# Fitting a minibinder to the helical face of an FAD-binding protein

How can a small protein cover exposed leucines and alanines while also accommodating the aspartates, histidines and arginines beside them? Nonpolar groups benefit from leaving water, whereas buried polar groups need partners. This was the problem posed by an FAD-binding domain-containing protein from Streptomyces sp. SS1-1.

Target sequence: MRVPVGERRLRPGRPGRRADLDRPGVQDAVNLGWKLAAVARGTSPDSLLDTYHDERHPVGARLLMNTRAQGMIFLGGPEADPVRAVFGELMELEDVRRRLAGIVSHLDVTYDLGPGTHPLLGRRLPPRPLELPDGTRTGTPDLLHPARGVLLDLAGDPAPREAAARWTDTVTVVTARPEDPAAFAGATALLVRPDGHVAWAAGGDSARDDVAAGVDRLVEALHHCFGSPEVA

Starting minibinder, 82 residues: SLEFAEREFIKAAKKFLKKLRKGKIKSKKDLKVRAKRMFEKVIKKVRKEAGGGDVSEELVEYLFMMFEFLLEAVENEEEKNQ

Structure prediction before any mutation:
Amino acid sequence: MRVPVGERRLRPGRPGRRADLDRPGVQDAVNLGWKLAAVARGTSPDSLLDTYHDERHPVGARLLMNTRAQGMIFLGGPEADPVRAVFGELMELEDVRRRLAGIVSHLDVTYDLGPGTHPLLGRRLPPRPLELPDGTRTGTPDLLHPARGVLLDLAGDPAPREAAARWTDTVTVVTARPEDPAAFAGATALLVRPDGHVAWAAGGDSARDDVAAGVDRLVEALHHCFGSPEVA
Amino acid sequence: SLEFAEREFIKAAKKFLKKLRKGKIKSKKDLKVRAKRMFEKVIKKVRKEAGGGDVSEELVEYLFMMFEFLLEAVENEEEKNQ
């Protein structure tokens, strides 16, 4: 098998493909893309790129393993017939189908993004309805921007809002009321990366871990993801 | 290996982005030429680590995807600076 470098053209971005979260490669790209953009812009340190390896290497290794296994099962010769038969019987089980779908989708990935025990920490922000202070209804997916983080204030707490507001060019501060607070595991504030993953969380059971939920840790997460703040 | 390929990509991306920030990339055409050369160098290093043999198609596609995103990020930043 030759590397088809001459046959695979480098192309500018495809906005439609980036919006299609059904494809595993698109979700891997969402992690890398915002980090590359932030470093290219000069707003984040080069060390942000090192976190791609730490966060996505286990996911990428699992994908390559799964692709190789499928190739052996479905493209293998007659020697693979017994394995295909057993795999087919296993696929009749709903749990097996669901686990394999989860591997391919990558939608349930949790990154190790910092100290704390909040259930959303490291996870993708759930797609849930929110109400803005002016009564406008919106959803969490509408808050995300490829170039900006979001400080989502769910409780009207000025401390995390004021801390995050210092990142004028790289973080948007949003106060909103969740329609279903349980979907946010009782969070009172969340720092959300451009890829939708929660880098810091306050509220819920994390209230017993004041250090991890404190503003000092929020500021550390902001520096890690977005570099130095702008002077207001 | 995947680990080696990822580390080589990250090293190359850091060097490429430093050149971009220093203004050494003169045009959109120059940017694409430099990105292609960078990709070819990373692929060559990955093949050398594998002993000169074939590198799996899946790994090549993974690296290509990473380079597509580097190119997109850089092209978007150049357009904002116009």

Every complex was modeled and every binding outcome predicted from those models, not measured. The binder engaged mainly through helices 1 and 3. Each mutant was made from, and compared with, the best design so far, called the working design.

## 1. Glutamate 6 to lysine

On binder helix 1, Glu6 hydrogen-bonded to target His53 and His57. Reversing its charge left predicted binding about the same, and the mutation was not kept. The binder shifted, and Lys6 paired with target Asp28 and touched Tyr52. These gains may have offset the lost hydrogen bonds and reduced packing by binder Leu2.

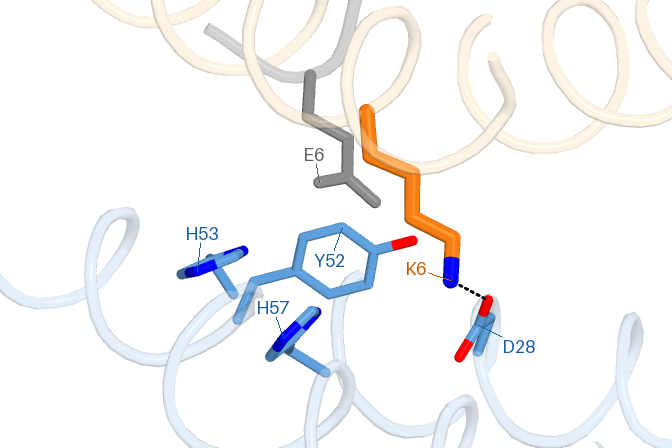
Glutamate 6 (old side chain, gray) to lysine (new, orange), with target Asp28, Tyr52, His53 and His57 (blue). These views use one predicted model apiece and draw its polar contacts as dashes; the description keeps to bonds found in a majority of the models.

## 2. Arginine 21 to glutamate, lysine 32 to histidine, glutamate 61 to asparagine

Binder Arg21 formed a salt bridge with target Asp46 and hydrogen-bonded to the Val39 backbone; the other two residues had no lasting contacts. This mutant was predicted to bind more weakly and was dropped. Its placement was uncertain, but repulsion between the new glutamate and target Asp46 may have contributed.

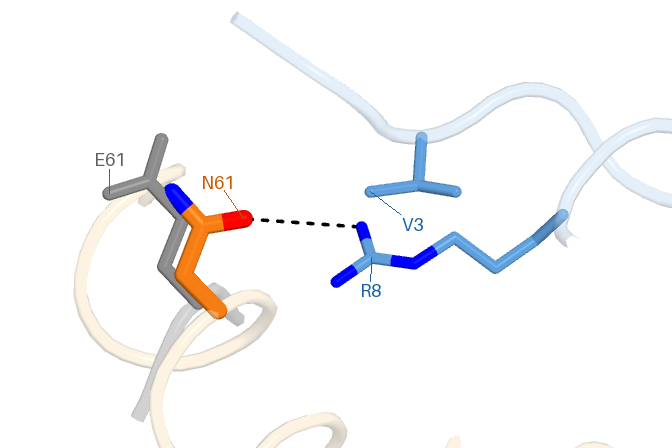
Glutamate 61 to asparagine, with target Val3 and Arg8.

## 3. Glutamate 3 to phenylalanine

Early in binder helix 1, Glu3 rested against target His53. An aromatic ring there was computed to be unfavorable. No reliable arrangement emerged to explain why.

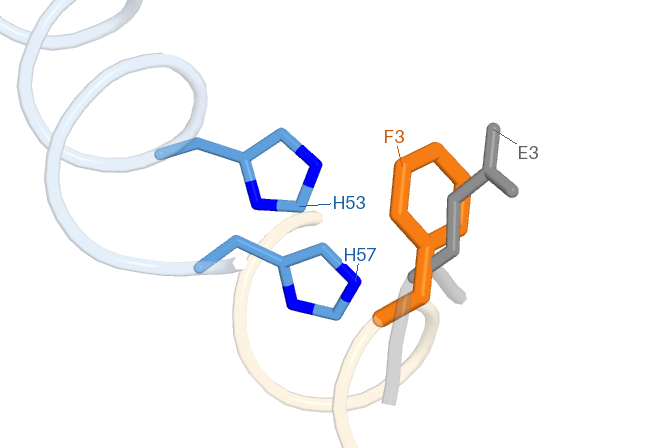
Glutamate 3 to phenylalanine, with target His53 and His57.

## 4. Isoleucine 10 to phenylalanine

Binder Ile10 made a nonpolar contact with target Leu49. The mutation was predicted to impair binding. The new contacts were unresolved, though the ring may have been too bulky for that space.

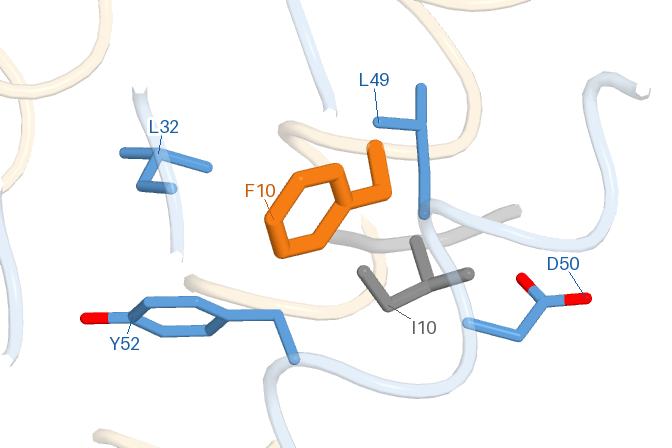
Isoleucine 10 to phenylalanine, with target Leu32, Leu49 and Tyr52.

## 5. Isoleucine 43 to phenylalanine, glutamate 58 to glutamine, tyrosine 62 to isoleucine

On binder helix 3, Glu58 lay against target Leu64 and Thr67, and Tyr62 hydrogen-bonded to target Tyr52. Binder Ile43 had no steady target partner. Weaker binding was predicted for the combination. The complex could not be modeled confidently; losing the tyrosine's hydrogen bond was one possible cause.

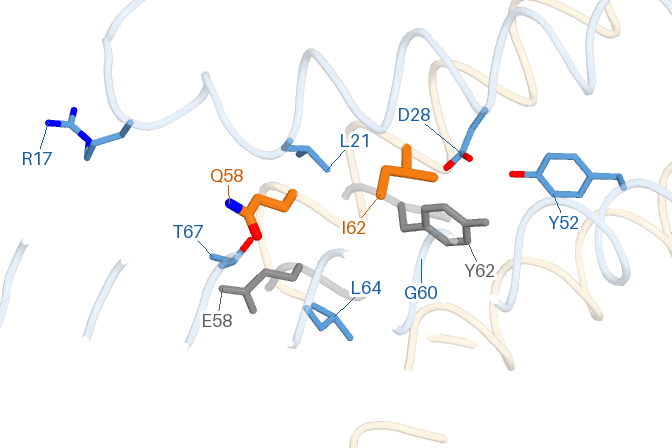
Tyrosine 62 to isoleucine and glutamate 58 to glutamine, with target Tyr52, Leu64 and Thr67.

## 6. Methionine 65 to phenylalanine

Binder Met65 lay across target Gly25 and Asp28. The exchange was computed to be unfavorable. Its geometry remained doubtful, but a rigid ring might follow that helix surface less easily than flexible methionine.

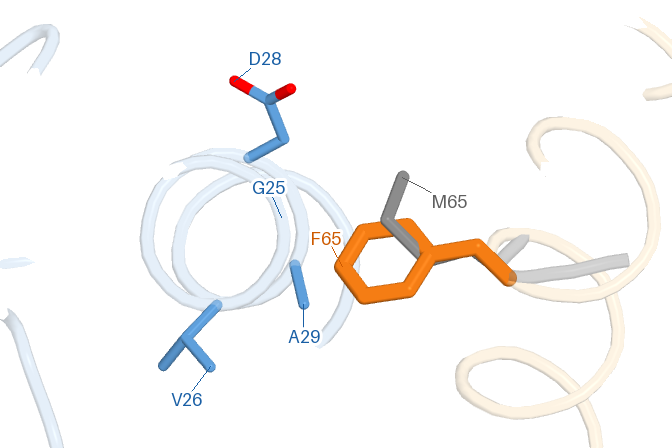
Methionine 65 to phenylalanine, overlaid on the earlier design's pose, with target Gly25, Asp28 and Ala29.

## 7. Glutamate 68 to alanine

Binder Glu68 only grazed target Arg9 and Leu10. Shortening it was predicted to impair binding, so the starting sequence remained the working design. Without a dependable structure, lost attraction to the arginine was only a guess.

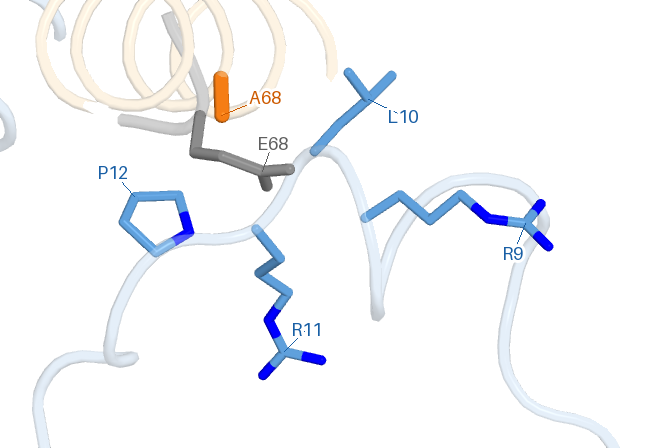
Glutamate 68 to alanine, with target Arg9 and Leu10.

## 8. Valine 60 to leucine, phenylalanine 64 to tyrosine, lysine 80 to glutamate

Along binder helix 3, Val60 had no steady target contact, Phe64 touched target Arg9 and Leu10, and Lys80 sat near the like charge of target Arg41. The mutant was predicted to bind more tightly and became the working design. Binder Tyr64 now met target Val5, while the other new residues made no persistent contacts. Repacking or relief of charge repulsion could have helped, but no mutation was tested alone.

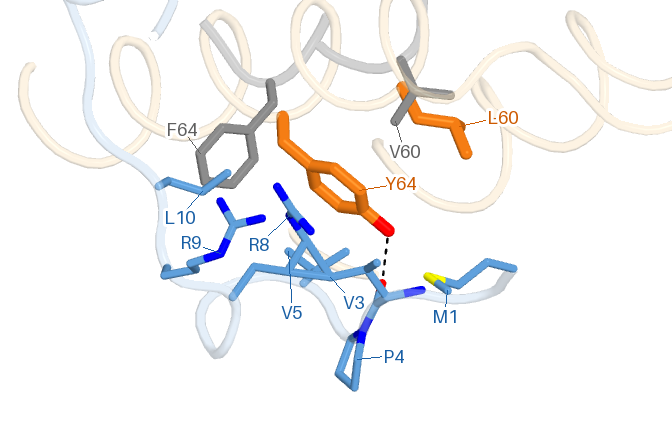
Phenylalanine 64 to tyrosine and valine 60 to leucine, with target Val5, Arg8, Arg9 and Leu10.

## 9. Tyrosine 62 to phenylalanine

Binder Tyr62 hydrogen-bonded to target Tyr52, and phenylalanine offered the same ring without the hydroxyl. Binding was predicted to be far weaker. The binder could no longer be placed reliably, suggesting that this hydrogen bond helped position it, consistent with mutant 5.

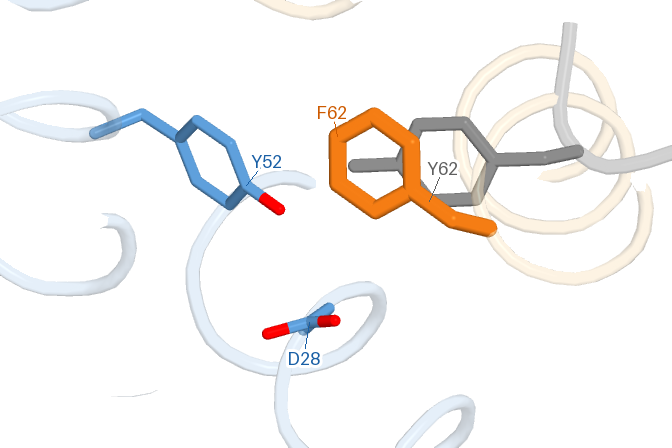
Tyrosine 62 to phenylalanine, with target Asp28 and Tyr52.

## 10. Lysine 14 to arginine

On binder helix 1, Lys14 formed a salt bridge with target Asp50 and leaned on Asp46 and Leu49. The substitution was computed to be strongly unfavorable. No trustworthy contacts emerged, but since the charge was preserved, arginine's broader tip may have fitted poorly.

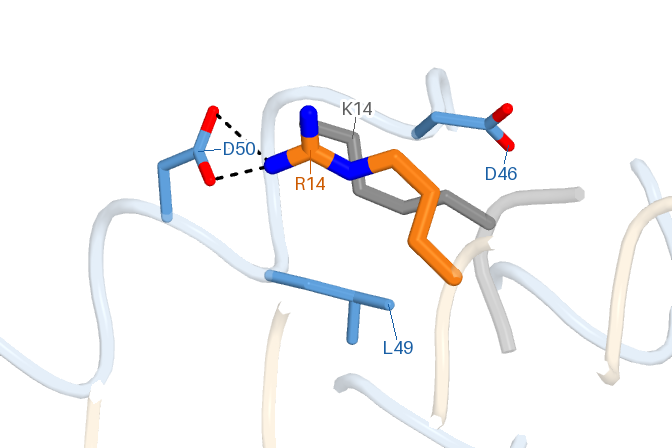
Lysine 14 to arginine, with target Asp46, Leu49 and Asp50.

## 11. Arginine 7 to leucine

Binder Arg7 just brushed target His53. Leucine was predicted to improve binding and was carried forward. It settled against the histidine, probably giving the ring a better nonpolar partner, although binder Glu6 and Glu68 lost some packing.

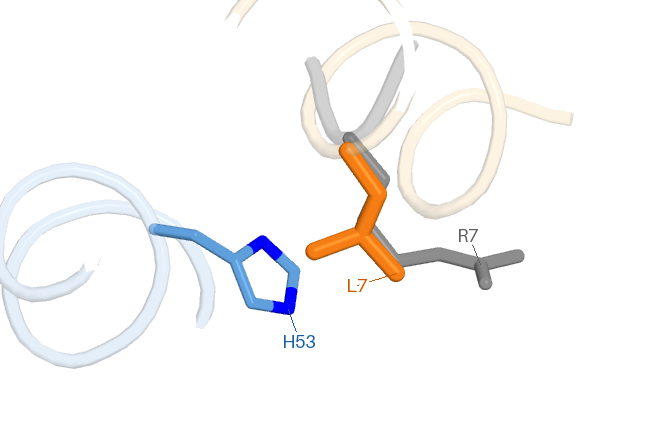
Arginine 7 to leucine, with target His53.

## 12. Leucine 17 to methionine

Binder Leu17 nestled against target Val39 and Ala40. This mutant was predicted to bind more weakly. Methionine kept those partners and reached target Leu36, but binder Arg21 lost its hydrogen bond to the target backbone. That loss may have outweighed the added packing.

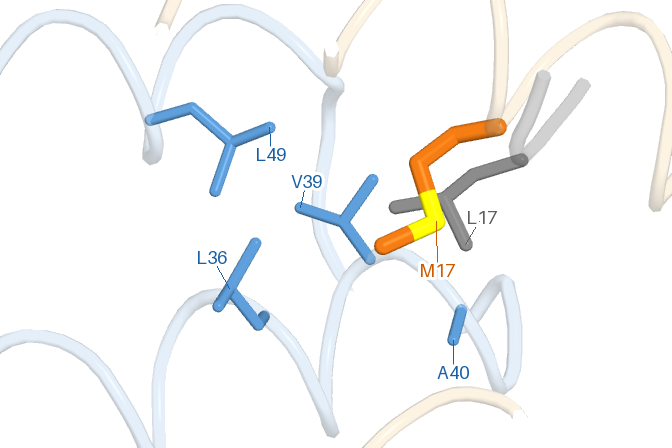
Leucine 17 to methionine, with target Leu36, Val39 and Ala40.

## 13. Arginine 21 to lysine

Binder Arg21 engaged both target Asp46 and the Val39 backbone. Lysine was computed to be unfavorable. The binder moved, and Lys21 found no stable partner, so arginine's reach and branched hydrogen-bonding tip seemed to matter beyond its charge.

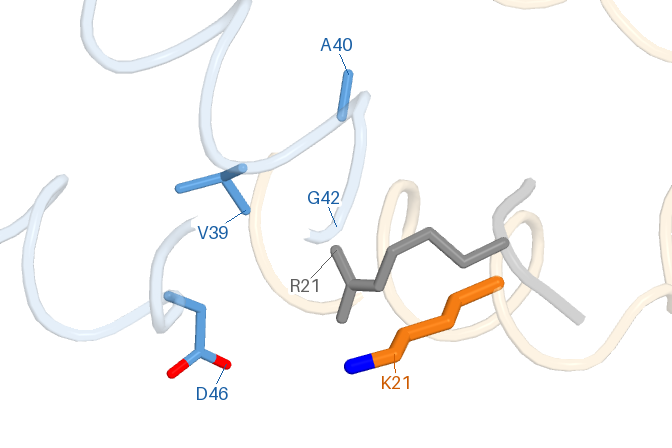
Arginine 21 to lysine, with target Val39 and Asp46.

## 14. Phenylalanine 69 to leucine

On binder helix 3, Phe69 covered target Ala29 and Leu32. The mutant was predicted to bind much more tightly and became the working design. Leucine retained those contacts and added target Gly33, while the binder shifted and its Tyr62 met target Asp28. The smaller side chain probably let the helices nest better.

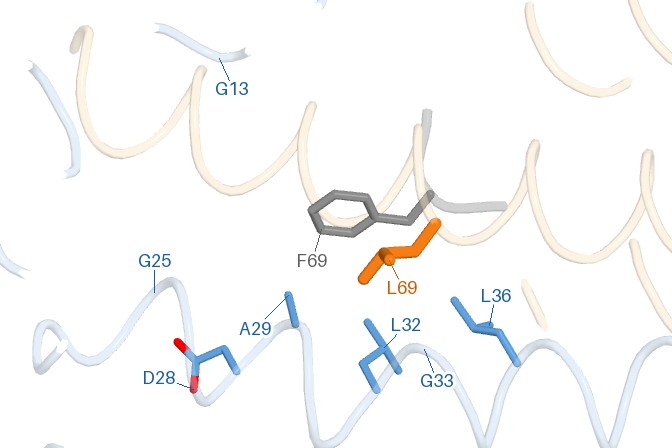
Phenylalanine 69 to leucine, with target Ala29, Leu32 and Gly33.

## 15. Lysine 36 to glutamate, phenylalanine 39 to leucine, methionine 66 to glutamine

In the working design, Lys36 and Phe39 on helix 2 lacked steady target contacts, while Met66 touched target Leu32. Predicted binding was essentially unchanged, and the mutations were set aside. Binder Glu36 reached target Val5, and binder Gln66 still touched target Leu32. The recently gained contacts with target Asp28 and Gly33 disappeared, perhaps canceling any benefit.

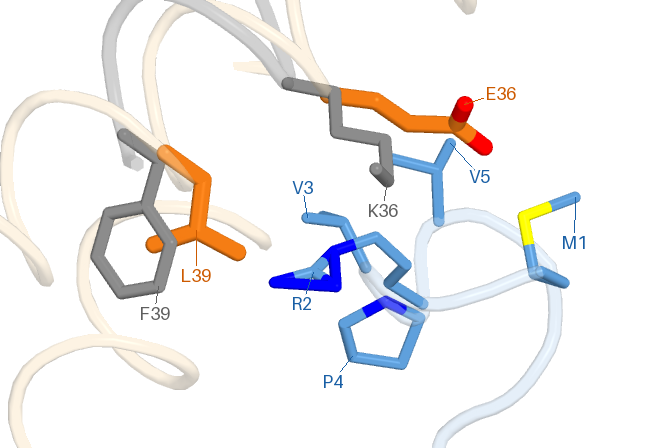
Lysine 36 to glutamate and phenylalanine 39 to leucine, with target Met1 through Val5.

## What this target wanted from a binder

The best design was mutant 14, which carried Leu7, Leu60, Tyr64, Leu69 and Glu80. Its interface was modeled confidently, and it was predicted to bind far more tightly than the starting design.

Final sequence: SLEFAELEFIKAAKKFLKKLRKGKIKSKKDLKVRAKRMFEKVIKKVRKEAGGGDVSEELLEYLYMMFELLLEAVENEEEENQ

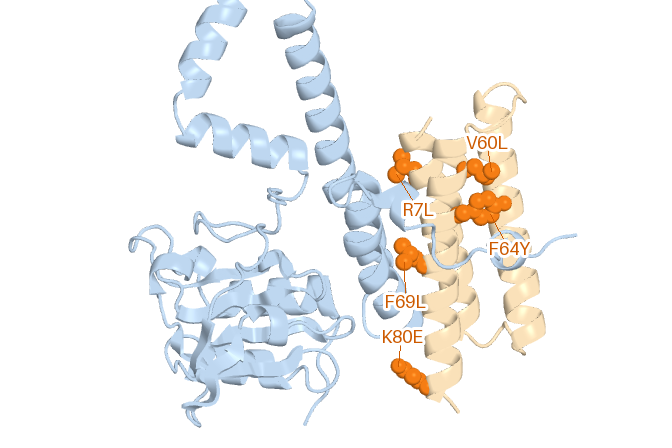
The final complex, with the target pale blue, the binder pale orange and side chains that differed from the start as orange spheres.

On binder helix 1, the predictions favored aliphatic packing: Leu7 on target His53, Ile10 on target Leu49, and Leu17 on target Val39 and Ala40. They also favored particular cations, Lys14 for target Asp50 and Arg21 for target Asp46 and the Val39 backbone. Position 6 tolerated either charge.

On binder helix 3, they favored the Tyr62 hydroxyl for target Tyr52, and leucine over phenylalanine at position 69, facing target Ala29, Leu32 and Gly33. Binder Met65, Met66, Leu70 and Ala73 completed that nonpolar face, while Leu60, Tyr64 and Glu80 were supported only as a set.

The predictions argued against phenylalanine at binder positions 3, 10, 62 and 65, methionine at 17, alanine at 68, and interchanging lysine and arginine at 14 or 21. Preserving charge or hydrophobicity was often insufficient, apparently because shape and hydrogen-bond geometry mattered too.